Researcher: The target is an XRE family transcriptional regulator from Lachnospiraceae: MLYWYRKEGGEQDMASKELGGKLRELRDSKGFTQQQVADELGLKNKSTLGSWEIGKSEPDAFTFLKLCKLYGVDNILGVFGDETPTPKKTDMHLTDQEREIILRYRKSDTIDKQIVLRALGMDEKGDNEKMA

The starting minibinder is: DDDDDAADDALIALLSRDERRYLRFARRIQALFDYLMANGGKDEKAARLFWRYFKIYLRVKLQ

Predicted structure:
């Protein structure tokens, strides 16, 4: 909605431009023209779709879902977000030690991974369940 | 309305500072999307909720 975009007097926010750019990328990847997609959606002309793709406007929820169905989107976070839903600041704030821990964990075998997960309280099934 | 805008701003601030809540929020968005795709978008309340929160998710991601 346009009124949460009022901070600097700019017309488009980055979320609208990102959304539109991803929609264009999806359309291009399927080999569809704007006209073909407009026809499929029942739009009077392709300029409406073009406006969405540059972030000048946005589709409603139902039209967005139709676009996702048309473009074969199953994993919306993988297409419009990260493959893992993490804040960008979190990914950028690992210390050198934390990065090394992750790398060593990835190289460990299954037994050593379970030991690490247990130590962090992240174990499957939990040893406490066996004791209960 | 203006109360919804203030609530959305507060949510954006919370998610920007709280990785665990942001991850949970993102998984719920994916679950809601899956529900709506399976139900053909017939649940108007769920569709509007998805759209509102999906845009919040994107705004936090891009900060």

Modeller: None of these binders has been made or tested, so all structures and binding effects are predictions.

Researcher: What happens with binder mutations Gln30→Trp, Arg59→His and Gln63→Glu?

Modeller: Predicted affinity decreases sharply. Gln30, in helix 2, hydrogen-bonds to the target backbone at Asp74, Ile76 and Leu77. Tryptophan loses those bonds, lying against Leu77, Thr86 and Pro87 as the binder moves. Its bulk is a plausible cause, since positions 59 and 63 have little contact to lose.

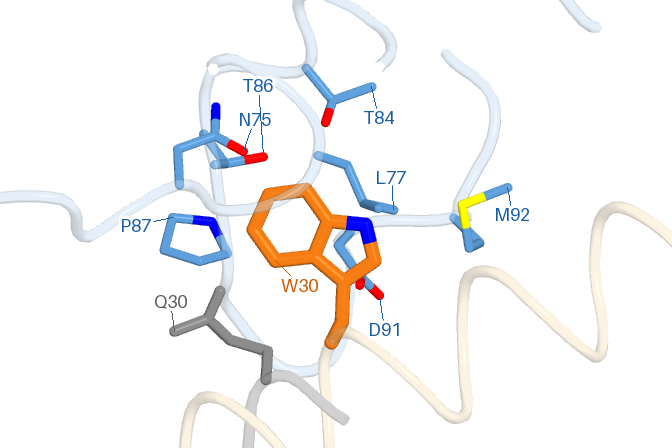
Gln30→Trp near target Leu77, Thr86 and Pro87, with the old side chain gray, the new orange and target residues blue. Dashes in these pictures mark polar contacts in a single prediction; the text goes by what most predictions agree on, which may be fewer bonds.

Researcher: And Ile56→Val, Lys61→Tyr and Leu62→Asp, in helix 3?

Modeller: The calculation disfavors this mutant. Position 56 stays off the interface, and Tyr61 adds target Asp82 to its Gly81 contact. Leu62 covers target Met14, Ala15 and Glu18, whereas aspartate keeps only Met14, perhaps because its charge suits neither the nonpolar surface nor the glutamate.

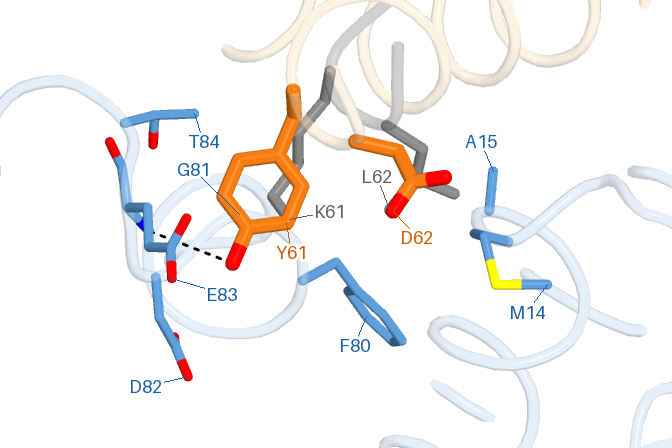
Lys61→Tyr and Leu62→Asp near target Met14, Gly81 and Asp82.

Researcher: What about Ala13→Glu, Lys42→Asp and Leu58→Ile?

Modeller: Predicted affinity hardly changes. In helix 3, Ile58 keeps leucine's contacts with target Leu19 and Phe80 and adds Ala15 and Glu18 in an altered pose, so either hydrophobic shape seems to fit. Glu13 is off the interface, and the loop's Asp42 only grazes target Phe62.

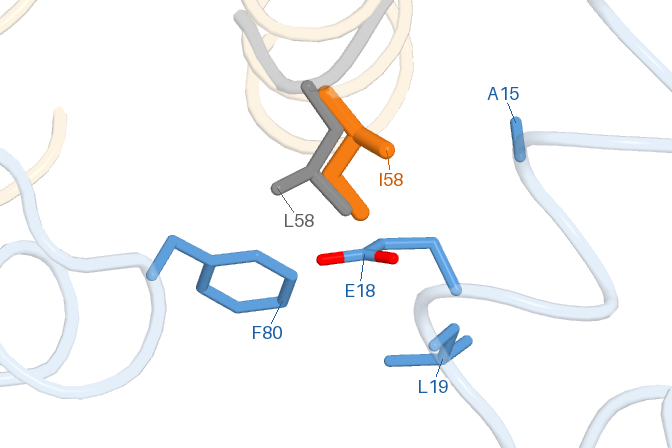
Leu58→Ile among target Ala15, Glu18, Leu19 and Phe80.

Researcher: How do Tyr22→Asn, Ile56→Leu and Arg59→Tyr fare?

Modeller: Predicted affinity decreases. Tyr22, in helix 2, rests against target Thr86 and Pro87, and the smaller asparagine reaches neither. Tyr59 finds target Glu11, Leu56 makes no lasting contact, and the binder moves. Losing the ring against proline may be the cost.

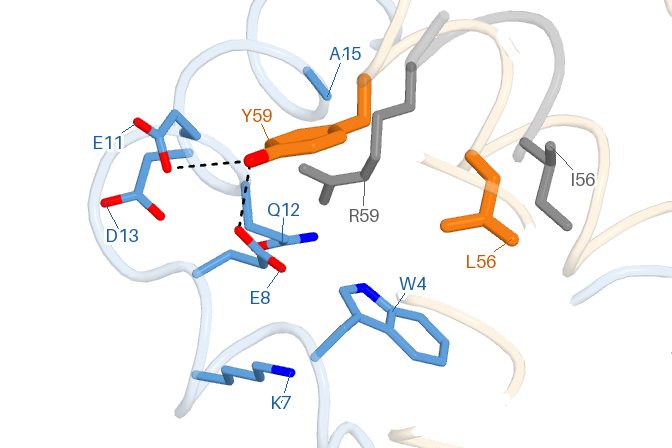
Arg59→Tyr and Ile56→Leu, with target Glu11 and Ala15.

Researcher: What do Trp51→Tyr and Phe54→Leu do in helix 3?

Modeller: The calculation favors them, and this mutant becomes the working design. Tyr51 keeps tryptophan's contacts with target Leu19, Pro59, Ala61 and Phe64, trades Glu58 for Asp60, and hydrogen-bonds to the Pro59 backbone. Leu54 retains target Phe64 and Phe80 but releases Ile76. A ring that both fills the site and satisfies a backbone group could explain the gain, though the leucine may contribute.

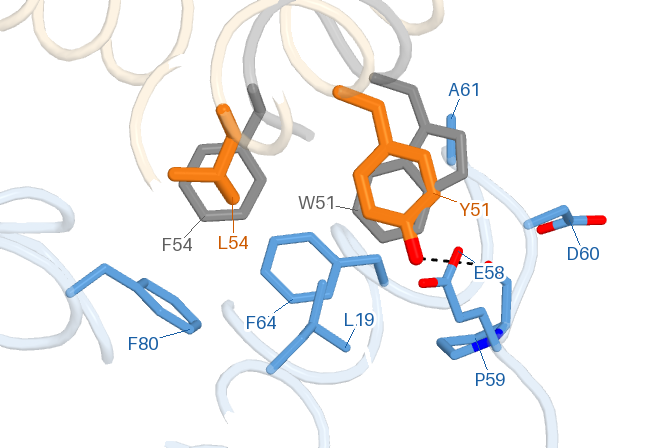
Trp51→Tyr and Phe54→Leu near target Pro59, Phe64 and Phe80.

Researcher: What follows from Phe33→Lys, Lys61→Asn and Leu62→Phe?

Modeller: They are strongly disfavored by the calculation, which cannot place the binder reliably. Phe33, in helix 2, sits among target Leu65, Cys68, Val73, Asp74 and Ile76. Burying lysine's charge in that largely nonpolar patch is probably costly, although the other mutations cannot be excluded.

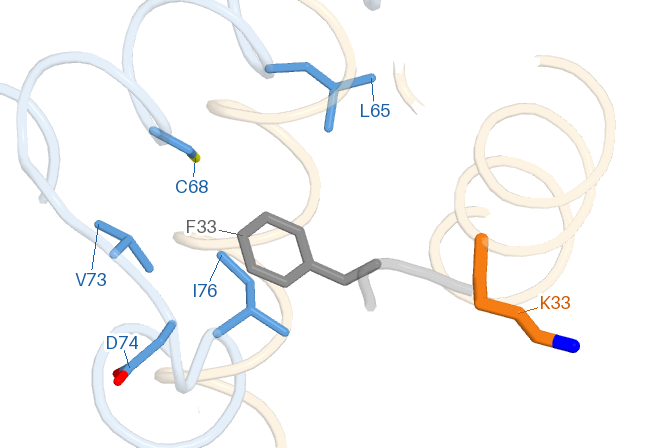
Phe33→Lys on the earlier pose, with target Leu65, Cys68 and Ile76.

Researcher: And Glu44→Asp, Arg48→Leu and Phe50→Trp, in helix 3?

Modeller: The calculation shows no clear preference. Trp50 meets target Phe64, Leu65 and Ile76 just as phenylalanine does, suggesting room for a larger ring. Asp44 stays against target Phe62, which Leu48 now joins, while binder Tyr51 loses its packing against target Pro59.

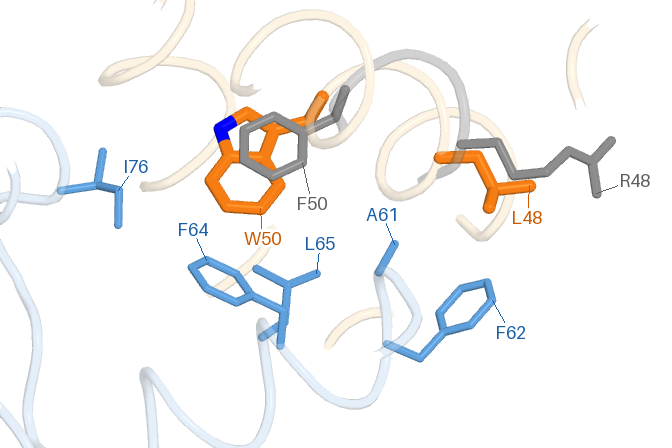
Phe50→Trp and Arg48→Leu near target Phe62, Phe64 and Ile76.

Researcher: How about Gln30→Arg, Leu36→Ser and Ala47→Thr?

Modeller: Predicted affinity increases, so all three join the working design. Arg30 exchanges glutamine's backbone bonds for a hydrogen bond to target Asn75, still lying along Leu77. Further along helix 2, Ser36 keeps target Leu65, which binder Met37 gains and Phe50 loses. In helix 3, position 47 switches from target Phe62 to Ala61. No single mutation can be credited.

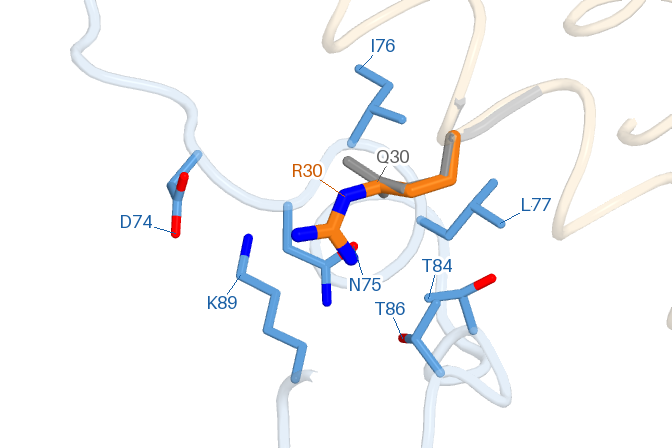
Gln30→Arg beside target Asn75 and Leu77.

Researcher: What about Asp34→Asn and Asn39→Thr, in helix 2?

Modeller: Predicted affinity stays about level. Position 34 only brushes target Asp74, charged or not, and position 39 is off the interface. Binder Arg30 gains a salt bridge to target Asp82, with no evident benefit.

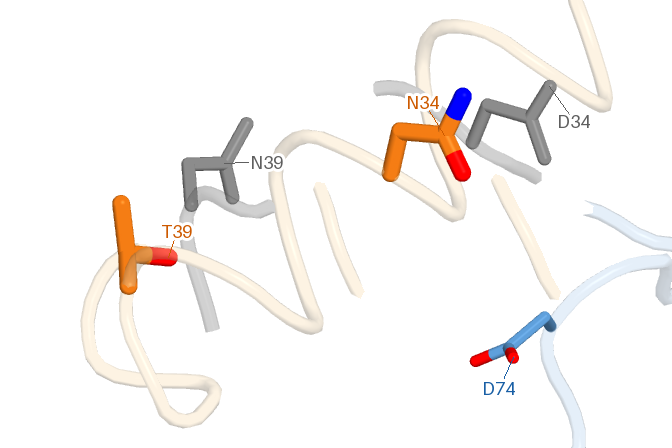
Asp34→Asn and Asn39→Thr, with target Asp74.

Researcher: And Ala26→Gln, Arg30→Leu and Thr47→Val?

Modeller: This mutant is neither favored nor disfavored. Positions 26 and 30 still contact target Leu77, but the bond to Asn75 disappears. Val47 extends from target Ala61 to Phe62 and Leu65. Either that nonpolar contact compensates, or the hydrogen bond matters little.

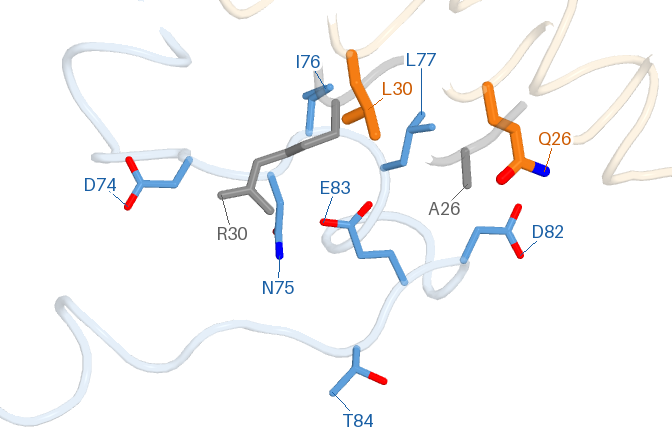
Arg30→Leu and Ala26→Gln near target Asn75 and Leu77.

Researcher: What comes of Leu23→Met, Arg30→Met and Phe33→Leu, all in helix 2?

Modeller: Predicted affinity falls steeply, and no dependable binding arrangement emerges. Leu23 normally touches target Pro85, and Phe33 spans Leu65, Cys68, Val73 and Ile76. Since position 30 accepts a nonpolar chain, I suspect the lost ring: leucine is hydrophobic but may underfill that patch.

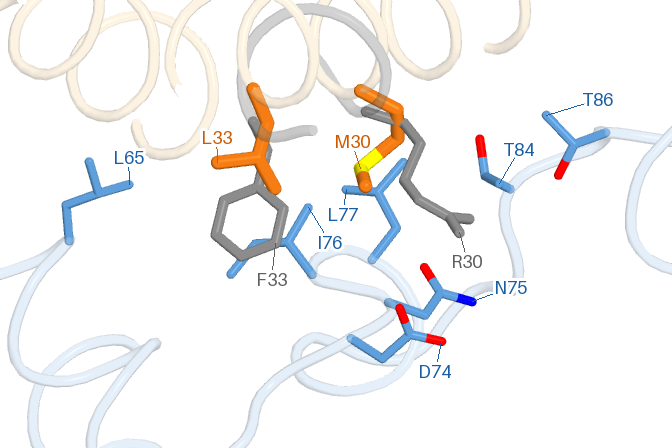
Phe33→Leu and Arg30→Met on the earlier pose, with target Leu65, Asn75 and Ile76.

Researcher: And Arg30→Trp with Arg48→Trp?

Modeller: The calculation heavily disfavors the pair. Trp30 leaves target Asn75 and Leu77 for Pro87 as the binder repositions, while position 48 still just skims target Ala61. Both mutants with Trp30 do badly, suggesting that its rigid double ring fits poorly here.

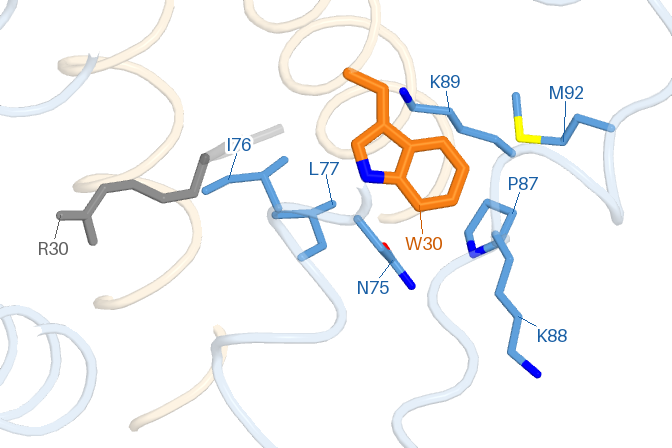
Arg30→Trp near target Asn75, Leu77 and Pro87.

Researcher: What happens with Ile29→Val, Phe33→His and Arg48→Ile?

Modeller: There is a large decrease in predicted affinity. His33 abandons target Leu65, Cys68 and Val73 for Asn75 and Leu77, hydrogen-bonding to the Ile76 backbone. Val29 meets target Leu77 and Ile48 meets Phe62, but the displaced binder loses its Ser36 and Met37 contacts with Leu65, Cys68 and Lys69. A polar ring seems a poor substitute for phenylalanine.

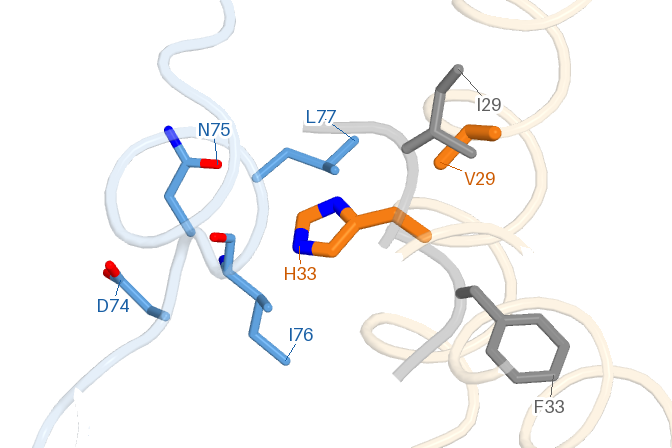
Phe33→His and Ile29→Val beside target Asn75, Ile76 and Leu77.

Researcher: How do Arg27→Ile, Leu54→Thr and Leu62→Arg fare?

Modeller: They are markedly disfavored by the calculation. Position 27 is off the interface. Thr54 keeps target Phe80 but loses Phe64, Arg62 keeps Met14 but loses Glu18, and the binder moves. Both replace a leucine with something polar, probably weakening helix 3's hydrophobic face.

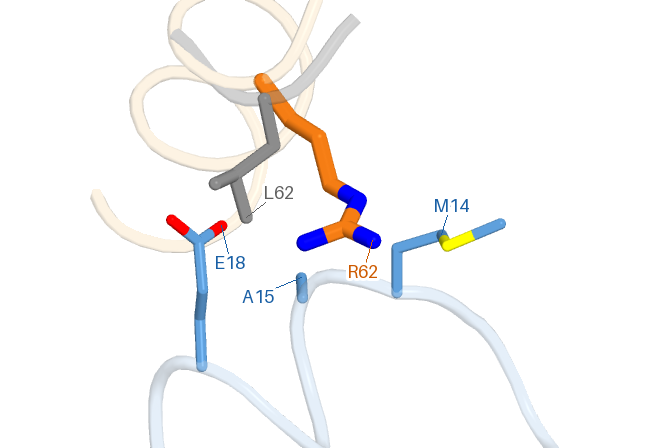
Leu62→Arg near target Met14, Ala15 and Glu18.

Researcher: What about Arg59→Ser and Leu62→Phe?

Modeller: Predicted affinity is essentially unchanged. In an adjusted pose, Phe62 of the binder keeps target Met14 and Glu18 and adds Ala15, while position 59 remains marginal. Position 62 thus appears to accept a nonpolar ring, making that mutation an unlikely culprit in the Lys33 mutant.

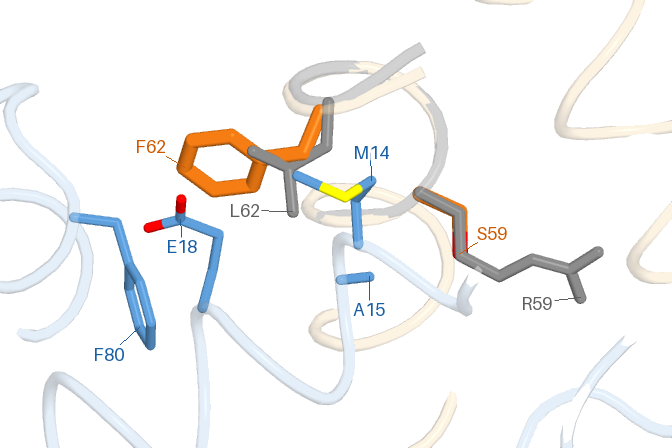
Leu62→Phe and Arg59→Ser near target Met14, Ala15 and Glu18.

Researcher: And Lys55→Gly with Leu58→Ile?

Modeller: The calculation rates this much like the working design. Glycine removes helix 3's salt bridge to target Glu58, but the binder resettles: Ile58 adds target Trp4, Ala15 and Glu18 to Phe80, and Arg59 pairs with target Asp13. The original bridge appears replaceable.

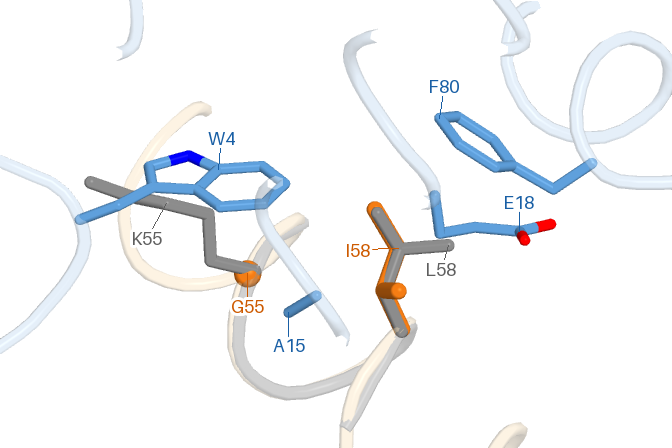
Leu58→Ile and Lys55→Gly near target Trp4, Glu18 and Phe80.

Researcher: What do Leu54→His and Lys55→Phe do?

Modeller: Predicted affinity drops greatly, and the binder's placement becomes uncertain. As the Lys55 salt bridge seems dispensable, a polar histidine against target Phe64 and Phe80 is the likelier problem, echoing Thr54. The added bulk at position 55 could also interfere.

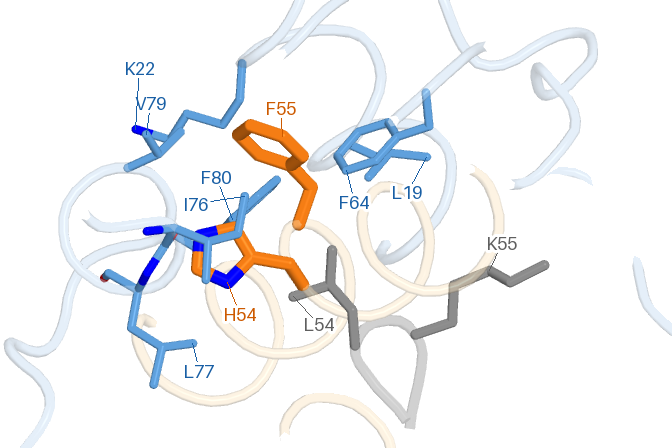
Leu54→His and Lys55→Phe on the earlier pose, with target Phe64 and Phe80.

Researcher: And Asp5→Arg, Leu23→Asn and Arg30→Ala?

Modeller: Predicted affinity holds roughly steady. Arg5, in helix 1, is away from the target. Asn23 gives up target Pro85, and Ala30 loses Asn75 while keeping Leu77. Neither lost contact looks essential, which strengthens the suspicion against Leu33 in the earlier mutant.

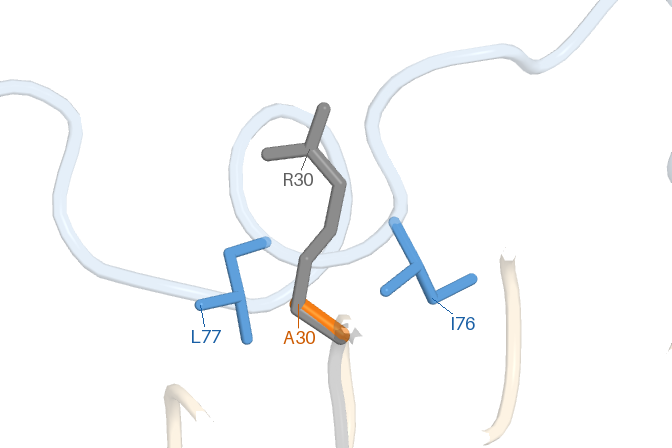
Arg30→Ala beside target Ile76 and Leu77.

Researcher: Which design comes out best overall?

Modeller: The working design, carrying Gln30→Arg, Leu36→Ser, Ala47→Thr, Trp51→Tyr and Phe54→Leu, has higher predicted affinity than the start and a confidently modelled interface: DDDDDAADDALIALLSRDERRYLRFARRIRALFDYSMANGGKDEKATRLFYRYLKIYLRVKLQ

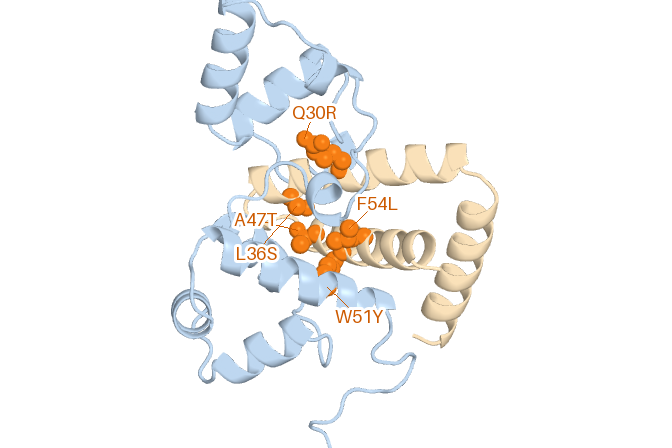
The final complex, with the target pale blue, the binder pale orange and changed side chains as orange spheres.

Researcher: What does this target want from a binder?

Modeller: The predictions favor a hydrophobic face on helices 2 and 3, though every mutant combines changes, so individual roles are inferred. They favor phenylalanine at 33 against target Leu65, Cys68, Val73 and Ile76, with Met37 alongside, and an aromatic ring at 50 against Phe64 and Ile76. Tyr51, bonded to the target's Pro59 backbone, is favored together with Leu54 against Phe64 and Phe80. Position 58 takes leucine or isoleucine by target Phe80, and 62 takes leucine or phenylalanine by Met14.

Position 30, beside target Leu77, tolerates arginine, leucine or alanine, and the hydrogen bond there, like Lys55's salt bridge, appears optional. The predictions argue against tryptophan at 30, replacing Phe33 with smaller or polar residues, polarity at 54, charge at 62 and, more tentatively, removing the ring at 22.